# Side-chain substitutions in a minibinder against YetL

A methionine, flexible and nonpolar, lies on a helix of the HTH-type transcriptional regulator YetL from Capsulimonas, within the site covered by a 67-residue helical minibinder. All structures and outcomes here are computed predictions about this interface, not laboratory measurements.

Target sequence: MGKETPTLNAPLKEELLRKISQRYPDLDASAMESITAVKHAAKTVSVVMNAPLEEVGLSEGKFFVLCYLFTEELLDHPAPGPSDIADNLGVTRATVTGLLDGLERDGYLERRHCCEDRRALAIGMTDKTRRFLEDYMPGALRSAKELMTALDETERRELIRLLSKIKGVGPDFRCGY

Starting binder: MKKMSLDEIEQRLMEALASGGKKMSKEDAIELLRQIRENRKKSKNNKWIKYLRFLAVFVIFAIAKKE

Backbone model:
């Protein structure tokens, strides 16, 4: 019988919600429902898209490091250091150090003390990374296609249109007051 | 060659993906990557920049596989 029913009974729950609404007249239930739905959908997409990465021991953060290294090499820029990676990904130096440790251990990159005025480390990707990206990208496109079959083309266009209305709101957002 | 906003860059990359890389040369994709890199200093939206870089990598691999 180890069941738990922590929910309030209906009369008591109704009284609580009424008191909350009276104390917080700015509560907008459909706005909160919409925010929750967006966050839940974003999490679902992340889980689906990250599953192939997790099968090979890569987190999303590690994957973005590899993408950054790939694009820097493609643009013929010098191999970046940890500070460059942290700045580019918008994460702390401590976070980058942890990501690099794991990636080096698994053979995706190597740290070198080289280049004349760089006593600090330069981070280069290995052939394992190039092959991983070649193998991963087609699968990621297939996963995205399968995930989105729940919506037809009209629904996808409407979703994009609706989300675009709030996409430009940044972390400095303030209400009109 | 033409300087673009992040929104315009995204649109171009999505069009290239839709054509399987047919509508974009490797040189164009590299130029868009360069512009994404330049826009990093102006943008405080690091998640947007990471997303666009990821999308550009997709396009580059799509162009390469077509060959």
């Amino acid at each position: 019988m180890g069941k738990e029913t922590p929910t309030l009974n209906a009369p008591l729950k109704e009284e609580l919600l009424r008191k909350i609404s009276q104390r917080y007249p700015d509560l907008d239930a459909s706005a909160m429902e919409s925010i929750t739905a967006v966050k839940h959908a974003a999490k679902t997409v992340s889980v689906v898209m990250n599953a192939p990465l997790e099968e090979v021991g890569l987190s999303e953060g590690k994957f973005f490091v590899l993408c950054y290294l790939f694009t820097e090499e493609l643009l013929d820029h010098p191999a970046p250091g940890p500070s460059d990676i942290a700045d580019n990904l918008g994460v702390t130096r401590a976070t980058v150090t942890g990501l690099l440790d794991g990636l080096e251990r698994d053979g995706y990159l190597e740290r070198r003390h080289c280049c004349e005025d760089r006593r600090a480390l330069a981070i280069g990707m290995t052939d394992k990374t190039r092959r991983f990206l070649e193998d991963y990208m087609p699968g990621a496109l297939r996963s995205a296609k399968e995930l989105m079959t729940a919506l037809d083309e009209t629904e996808r266009r409407e979703l994009i249109r609706l989300l675009s209305k709030i996409k430009g709101v940044g972390p400095d957002f303030r209400c009109g007051y | 060659m033409k300087k673009m906003s992040l929104d315009e860059i995204e649109q171009r990359l999505m069009e290239a993906l839709a054509s399987g890389g047919k509508k974009m040369s490797k040189e164009d994709a590299i130029e868009l990557l360069r512009q994404i890199r330049e826009n990093r200093k102006k943008s405080k939206n690091n998640k947007w920049i990471k997303y666009l870089r990821f999308l550009a990598v997709f396009v580059i691999f799509a162009i390469a596989k077509k060959e």

That methionine is the target's M137. The binder's third helix lies against it and against target F63, F70 and L141. The second helix meets the target around E72, L74 and L75, while the first offers acidic side chains to target K167. Each step alters the reference, meaning the best design so far, and is judged against it.

## 1. Positions 10, 37 and 48

The binder changes from E to Y at position 10, R to T at 37 and W to T at 48. Computed binding goes down, and the starting design remains the reference.

Binder R37 forms a salt bridge with target E72 and a hydrogen bond with H77, whereas the short threonine hardly reaches either. Binder Y10 trades a salt bridge with target K167 for contact with F173, and position 48 is peripheral. Either lost charge pair could be responsible.

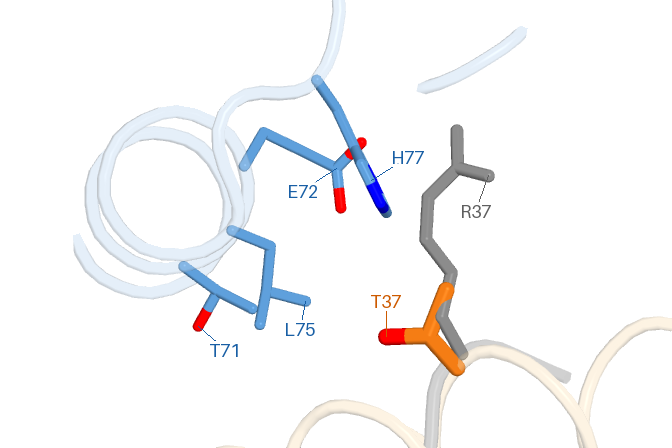
R to T at binder position 37, with the old side chain gray, the new one orange and target T71, E72, L75 and H77 blue. The close-ups each come from a single predicted structure, whose polar contacts are dashed; the text goes by what most predictions agree on, which may be fewer bonds.

## 2. Positions 26 and 37

With K to I at position 26 and R to Y at 37, the design is expected to be a weaker binder, and it is set aside.

Position 26 makes no lasting contact in either form. Tyrosine reaches target E72, L75 and H77 and hydrogen bonds to E72, but the salt bridge and the bond to H77 disappear. Reach alone apparently cannot replace arginine's charged tip.

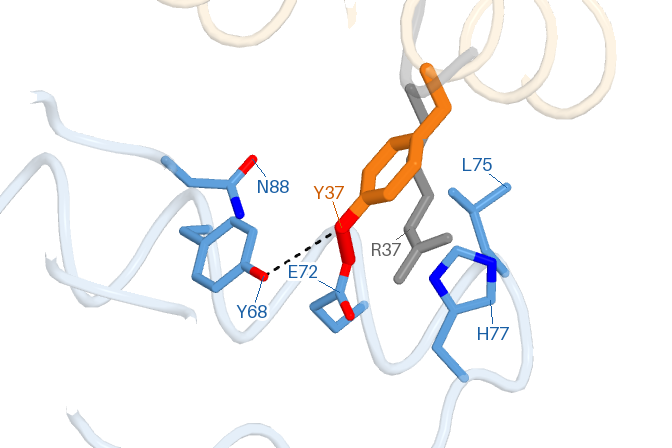
R to Y at binder position 37, beside target E72, L75 and H77.

## 3. Positions 40, 58 and 62

This step combines R to H at position 40, F to M at 58 and A to Q at 62. The predicted effect is positive, and all three enter the reference.

Binder H40 stays against target N88 and adds a hydrogen bond to D87, while binder K50 gains one to the backbone of target L89. Binder M58 retains only target L141 from the phenylalanine's partners, and position 62 stays clear. The added polar bonds may explain the gain, although no substitution is isolated.

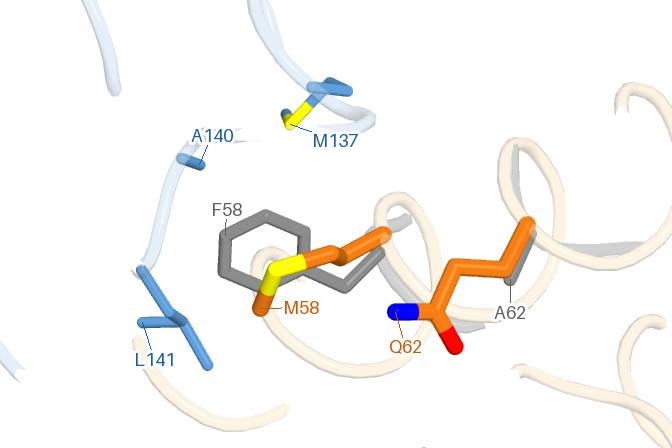
F to M at binder position 58 and A to Q at 62, with target M137, A140 and L141.

## 4. Positions 51, 53 and 61

The substitutions are Y to L at position 51, R to Y at 53 and F to I at 61. Computed binding goes down sharply, so none is kept.

Binder F61 spans target F70, L133, E134 and M137, and the shorter isoleucine loses F70. Binder Y53 preserves arginine's partners but lacks its charge, while position 51 is off the interface. Poorer filling of the nonpolar patch is a plausible contributor.

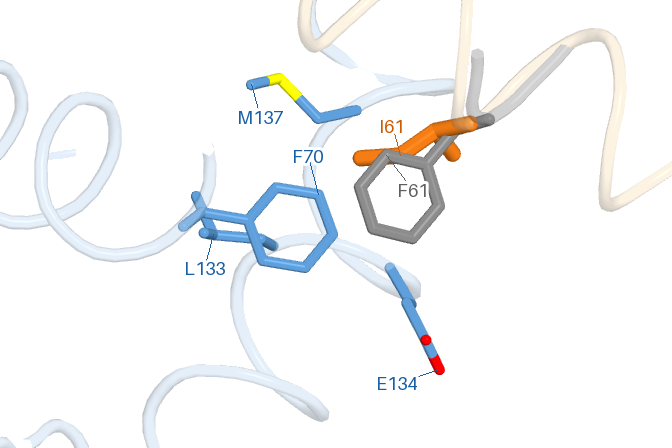
F to I at binder position 61, among target F70, L133, E134 and M137.

## 5. Positions 58 and 61

M to P at position 58 accompanies F to Y at 61. The predicted effect is strongly negative, and the reference stands.

Proline touches target M137 and L141, but it lacks a backbone amide hydrogen and may strain the third helix. Tyrosine gains a hydrogen bond to the backbone of target R130 while leaving M137. Helix distortion, a displaced ring or both could account for the decline.

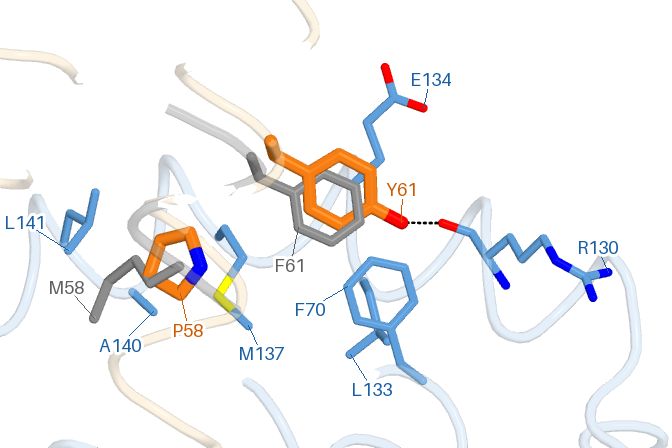
M to P at binder position 58 and F to Y at 61, with target F70, R130, M137 and L141.

## 6. Positions 10, 33 and 58

A design with E to Y at position 10, L to F at 33 and M to Y at 58 is expected to be a much weaker binder. It is not carried forward.

Binder F33 adds contact with target L74, and binder Y58 with target M137. However, the salt bridge from position 10 to target K167 goes, as does binder K50's backbone bond to the target. The rings may crowd the interface, but the contacts do not clearly explain so large a fall.

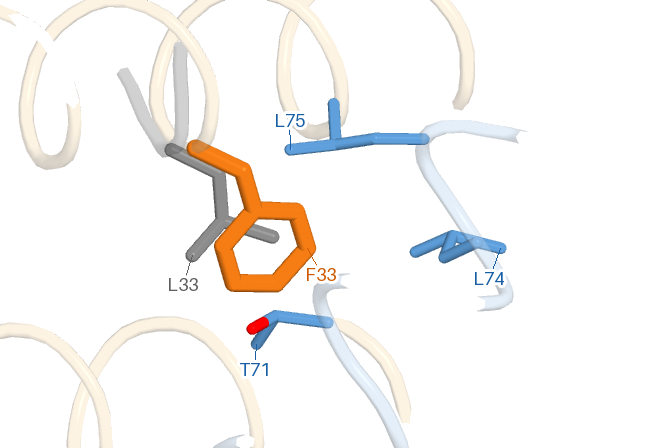
L to F at binder position 33, against target T71, L74 and L75.

## 7. Positions 19, 43 and 53

Next come S to D at position 19, S to N at 43 and R to Y at 53. Computed binding goes down, leaving the reference unchanged.

Only position 53 steadily touches the target. Tyrosine keeps target Y68, T71 and the hydrogen bond to N88, although binder R37 loses its bond to target H77. Together with step 4, this suggests that a flexible, charged arginine suits the position better than a ring with similar contacts.

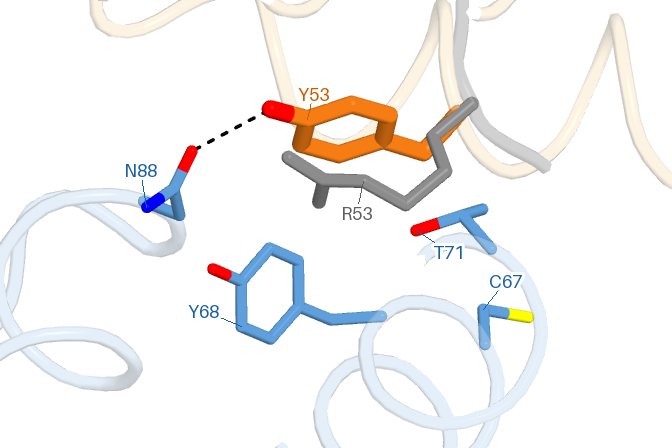
R to Y at binder position 53, near target C67, Y68, T71 and N88.

## 8. Positions 40, 50 and 61

For H to Q at position 40, K to V at 50 and F to M at 61, the predicted effect is negative. All are discarded.

Glutamine drops the hydrogen bond to target D87, and valine's side chain cannot donate one to the backbone of target L89. Both bonds acquired in step 3 thus vanish. Methionine retains phenylalanine's partners, so the polar losses are the more visible explanation, though the missing ring may also matter.

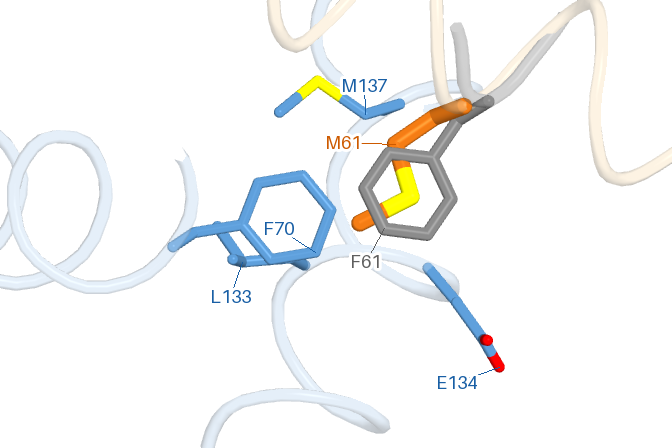
F to M at binder position 61, with target F70, L133, E134 and M137.

## 9. Positions 30, 37 and 61

This step makes I to L at position 30, R to N at 37 and F to Q at 61. Computed binding goes down steeply, and the reference holds.

Binder L30 still meets target L74. Asparagine hydrogen bonds to target T71 and E72 but offers no salt bridge. Glutamine touches only target E134, abandoning F70, L133 and M137, probably because a polar amide is a poor match for these oily side chains.

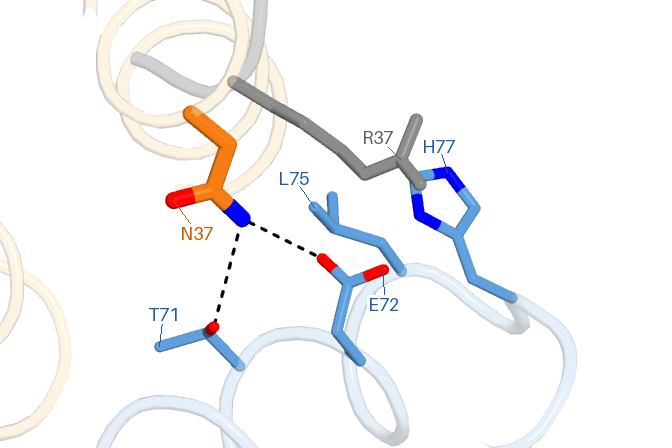
R to N at binder position 37, beside target T71, E72, L75 and H77.

## 10. Positions 46, 47 and 50

The third helix receives N to K at position 46, K to Y at 47 and K to R at 50. The result is expected to be a stronger binder and becomes the reference.

Binder R50 keeps lysine's contact with target F64 and its backbone hydrogen bond to L89, and now also rests against L89. Binder K46 reaches target G90, while position 47 has no steady partner. Arginine may help by combining packing with hydrogen bonding, but the credit belongs to the group.

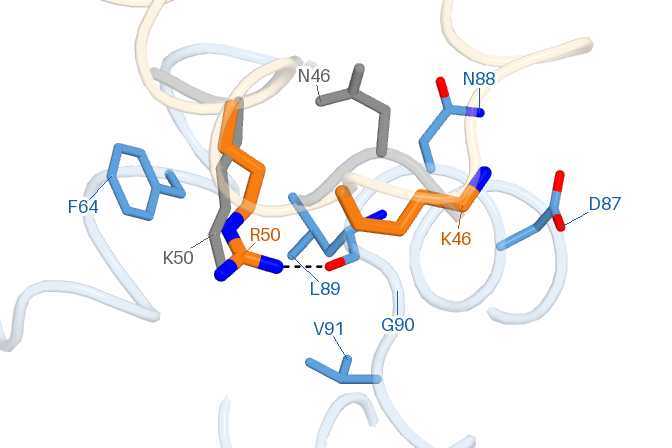
K to R at binder position 50 and N to K at 46, with target F64, L89 and G90.

## 11. Positions 60 and 66

With I to V at position 60 and K to N at 66, computed binding goes up. Both substitutions are retained.

Valine touches target F70 as well as L74, whereas position 66 stays off the target. Elsewhere, binder Y47 meets target E60 and binder F54 meets target C67. A smaller nonpolar side chain may let the whole helix settle more snugly.

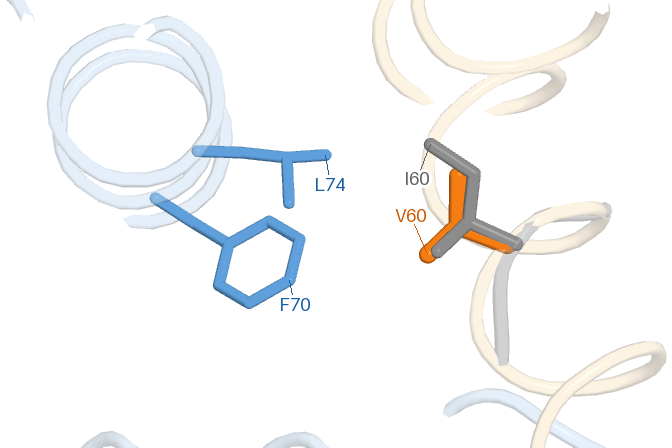
I to V at binder position 60, against target F70 and L74.

## 12. Positions 37, 50 and 60

The substitutions are R to T at position 37, R to W at 50 and V to Y at 60. Their predicted effect is negative, so the reference stays.

Tryptophan extends onto target Y68 and N88, moving the backbone hydrogen bond from L89 to N88, and tyrosine keeps valine's partners. Threonine again forfeits the bonds to target E72 and H77. That loss may outweigh the broader packing, or the added bulk may itself be costly.

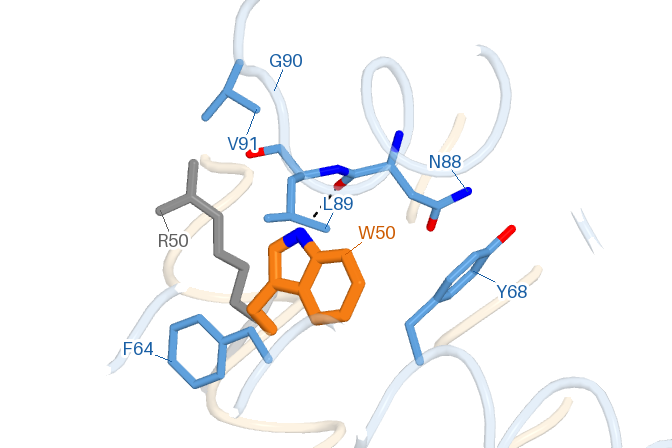
R to W at binder position 50, among target F64, Y68, N88 and L89.

## 13. Positions 40, 54 and 61

H to A at position 40 joins F to Y at 54 and F to I at 61. This design is expected to be a far weaker binder and is dropped.

Binder F54 nestles among target M49, F63, C67, M137, A140 and L141. Tyrosine touches only target F63 and Y136, suggesting that its hydroxyl fits this nonpolar pocket poorly. Alanine also removes hydrogen bonds to target D87 and N88, and isoleucine again misses target F70, so several causes are possible.

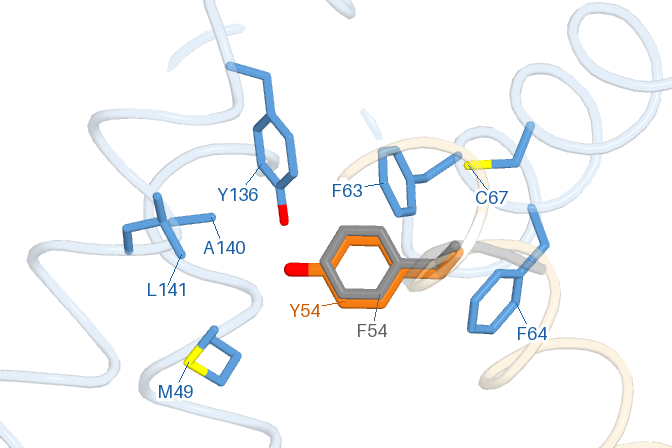
F to Y at binder position 54, with target M49, F63, C67, Y136, A140 and L141.

## 14. Positions 44 and 60

After K to Q at position 44 and V to N at 60, computed binding goes down greatly. Neither is kept.

Glutamine, in a binder loop, loses contact with target Y177. Asparagine remains against target F70 and L74, whose side chains cannot satisfy its amide, and binder F54 loses target M49 and A140. A polar group at position 60 may therefore be costly to bury and may unsettle the helix.

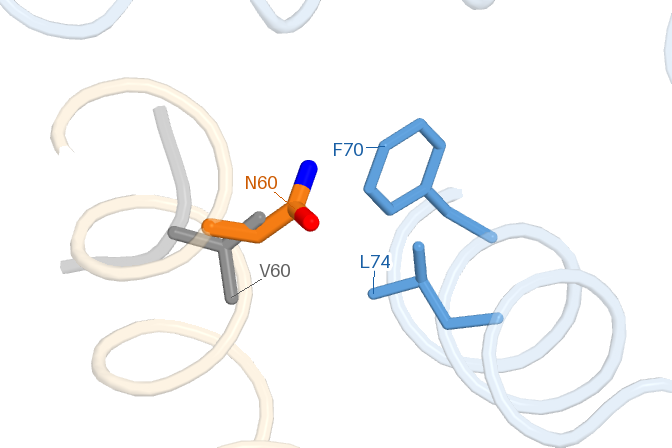
V to N at binder position 60, against target F70 and L74.

## 15. Positions 10 and 34

This step pairs E to V at position 10 with R to A at 34. The predicted effect is negative, and the reference is unchanged.

Valine cannot form the salt bridge with target K167, and alanine only grazes target L75, where the long arginine rests in the reference. Either loss could matter.

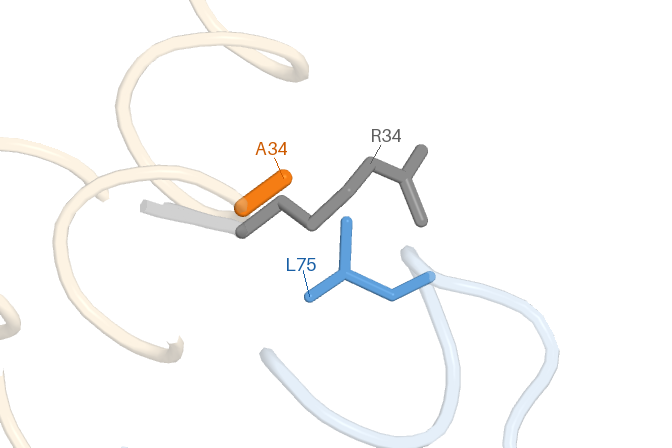
R to A at binder position 34, beside target L75.

## The resulting design

The best design is the reference from step 11, carrying the substitutions of steps 3, 10 and 11. It is expected to be a much stronger binder than the start, and its interface is predicted with confidence.

Final binder: MKKMSLDEIEQRLMEALASGGKKMSKEDAIELLRQIRENHKKSKNKYWIRYLRFLAVMVVFQIAKNE

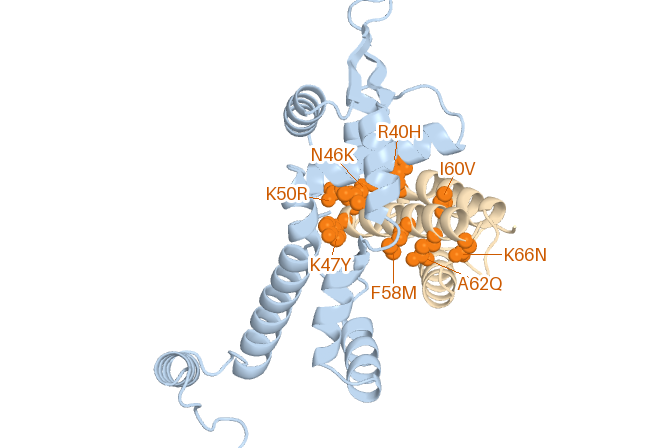
The final complex, with the target pale blue, the binder pale orange and side chains that differ from the start as orange spheres.

The predictions favor a nonpolar face on the binder's third helix: phenylalanine at 54 and 61, methionine at 58 and a small valine at 60, alongside the untested V57. These cover the target around F63, F70, M137 and L141.

Around that face, they favor specific polar partners: arginine at 37 for target E72 and H77, histidine at 40 for target D87 and N88, and a long, basic donor at 50 for the backbone of target L89. Keeping the binder's R53, R34 and E10 is also favored, the last opposite target K167.

Because substitutions come in groups, these preferences are inferences. The predictions argue against removing the salt bridges, placing proline in the third helix, adding polar groups at 54, 60 or 61, and introducing bulky rings merely to touch more of the target.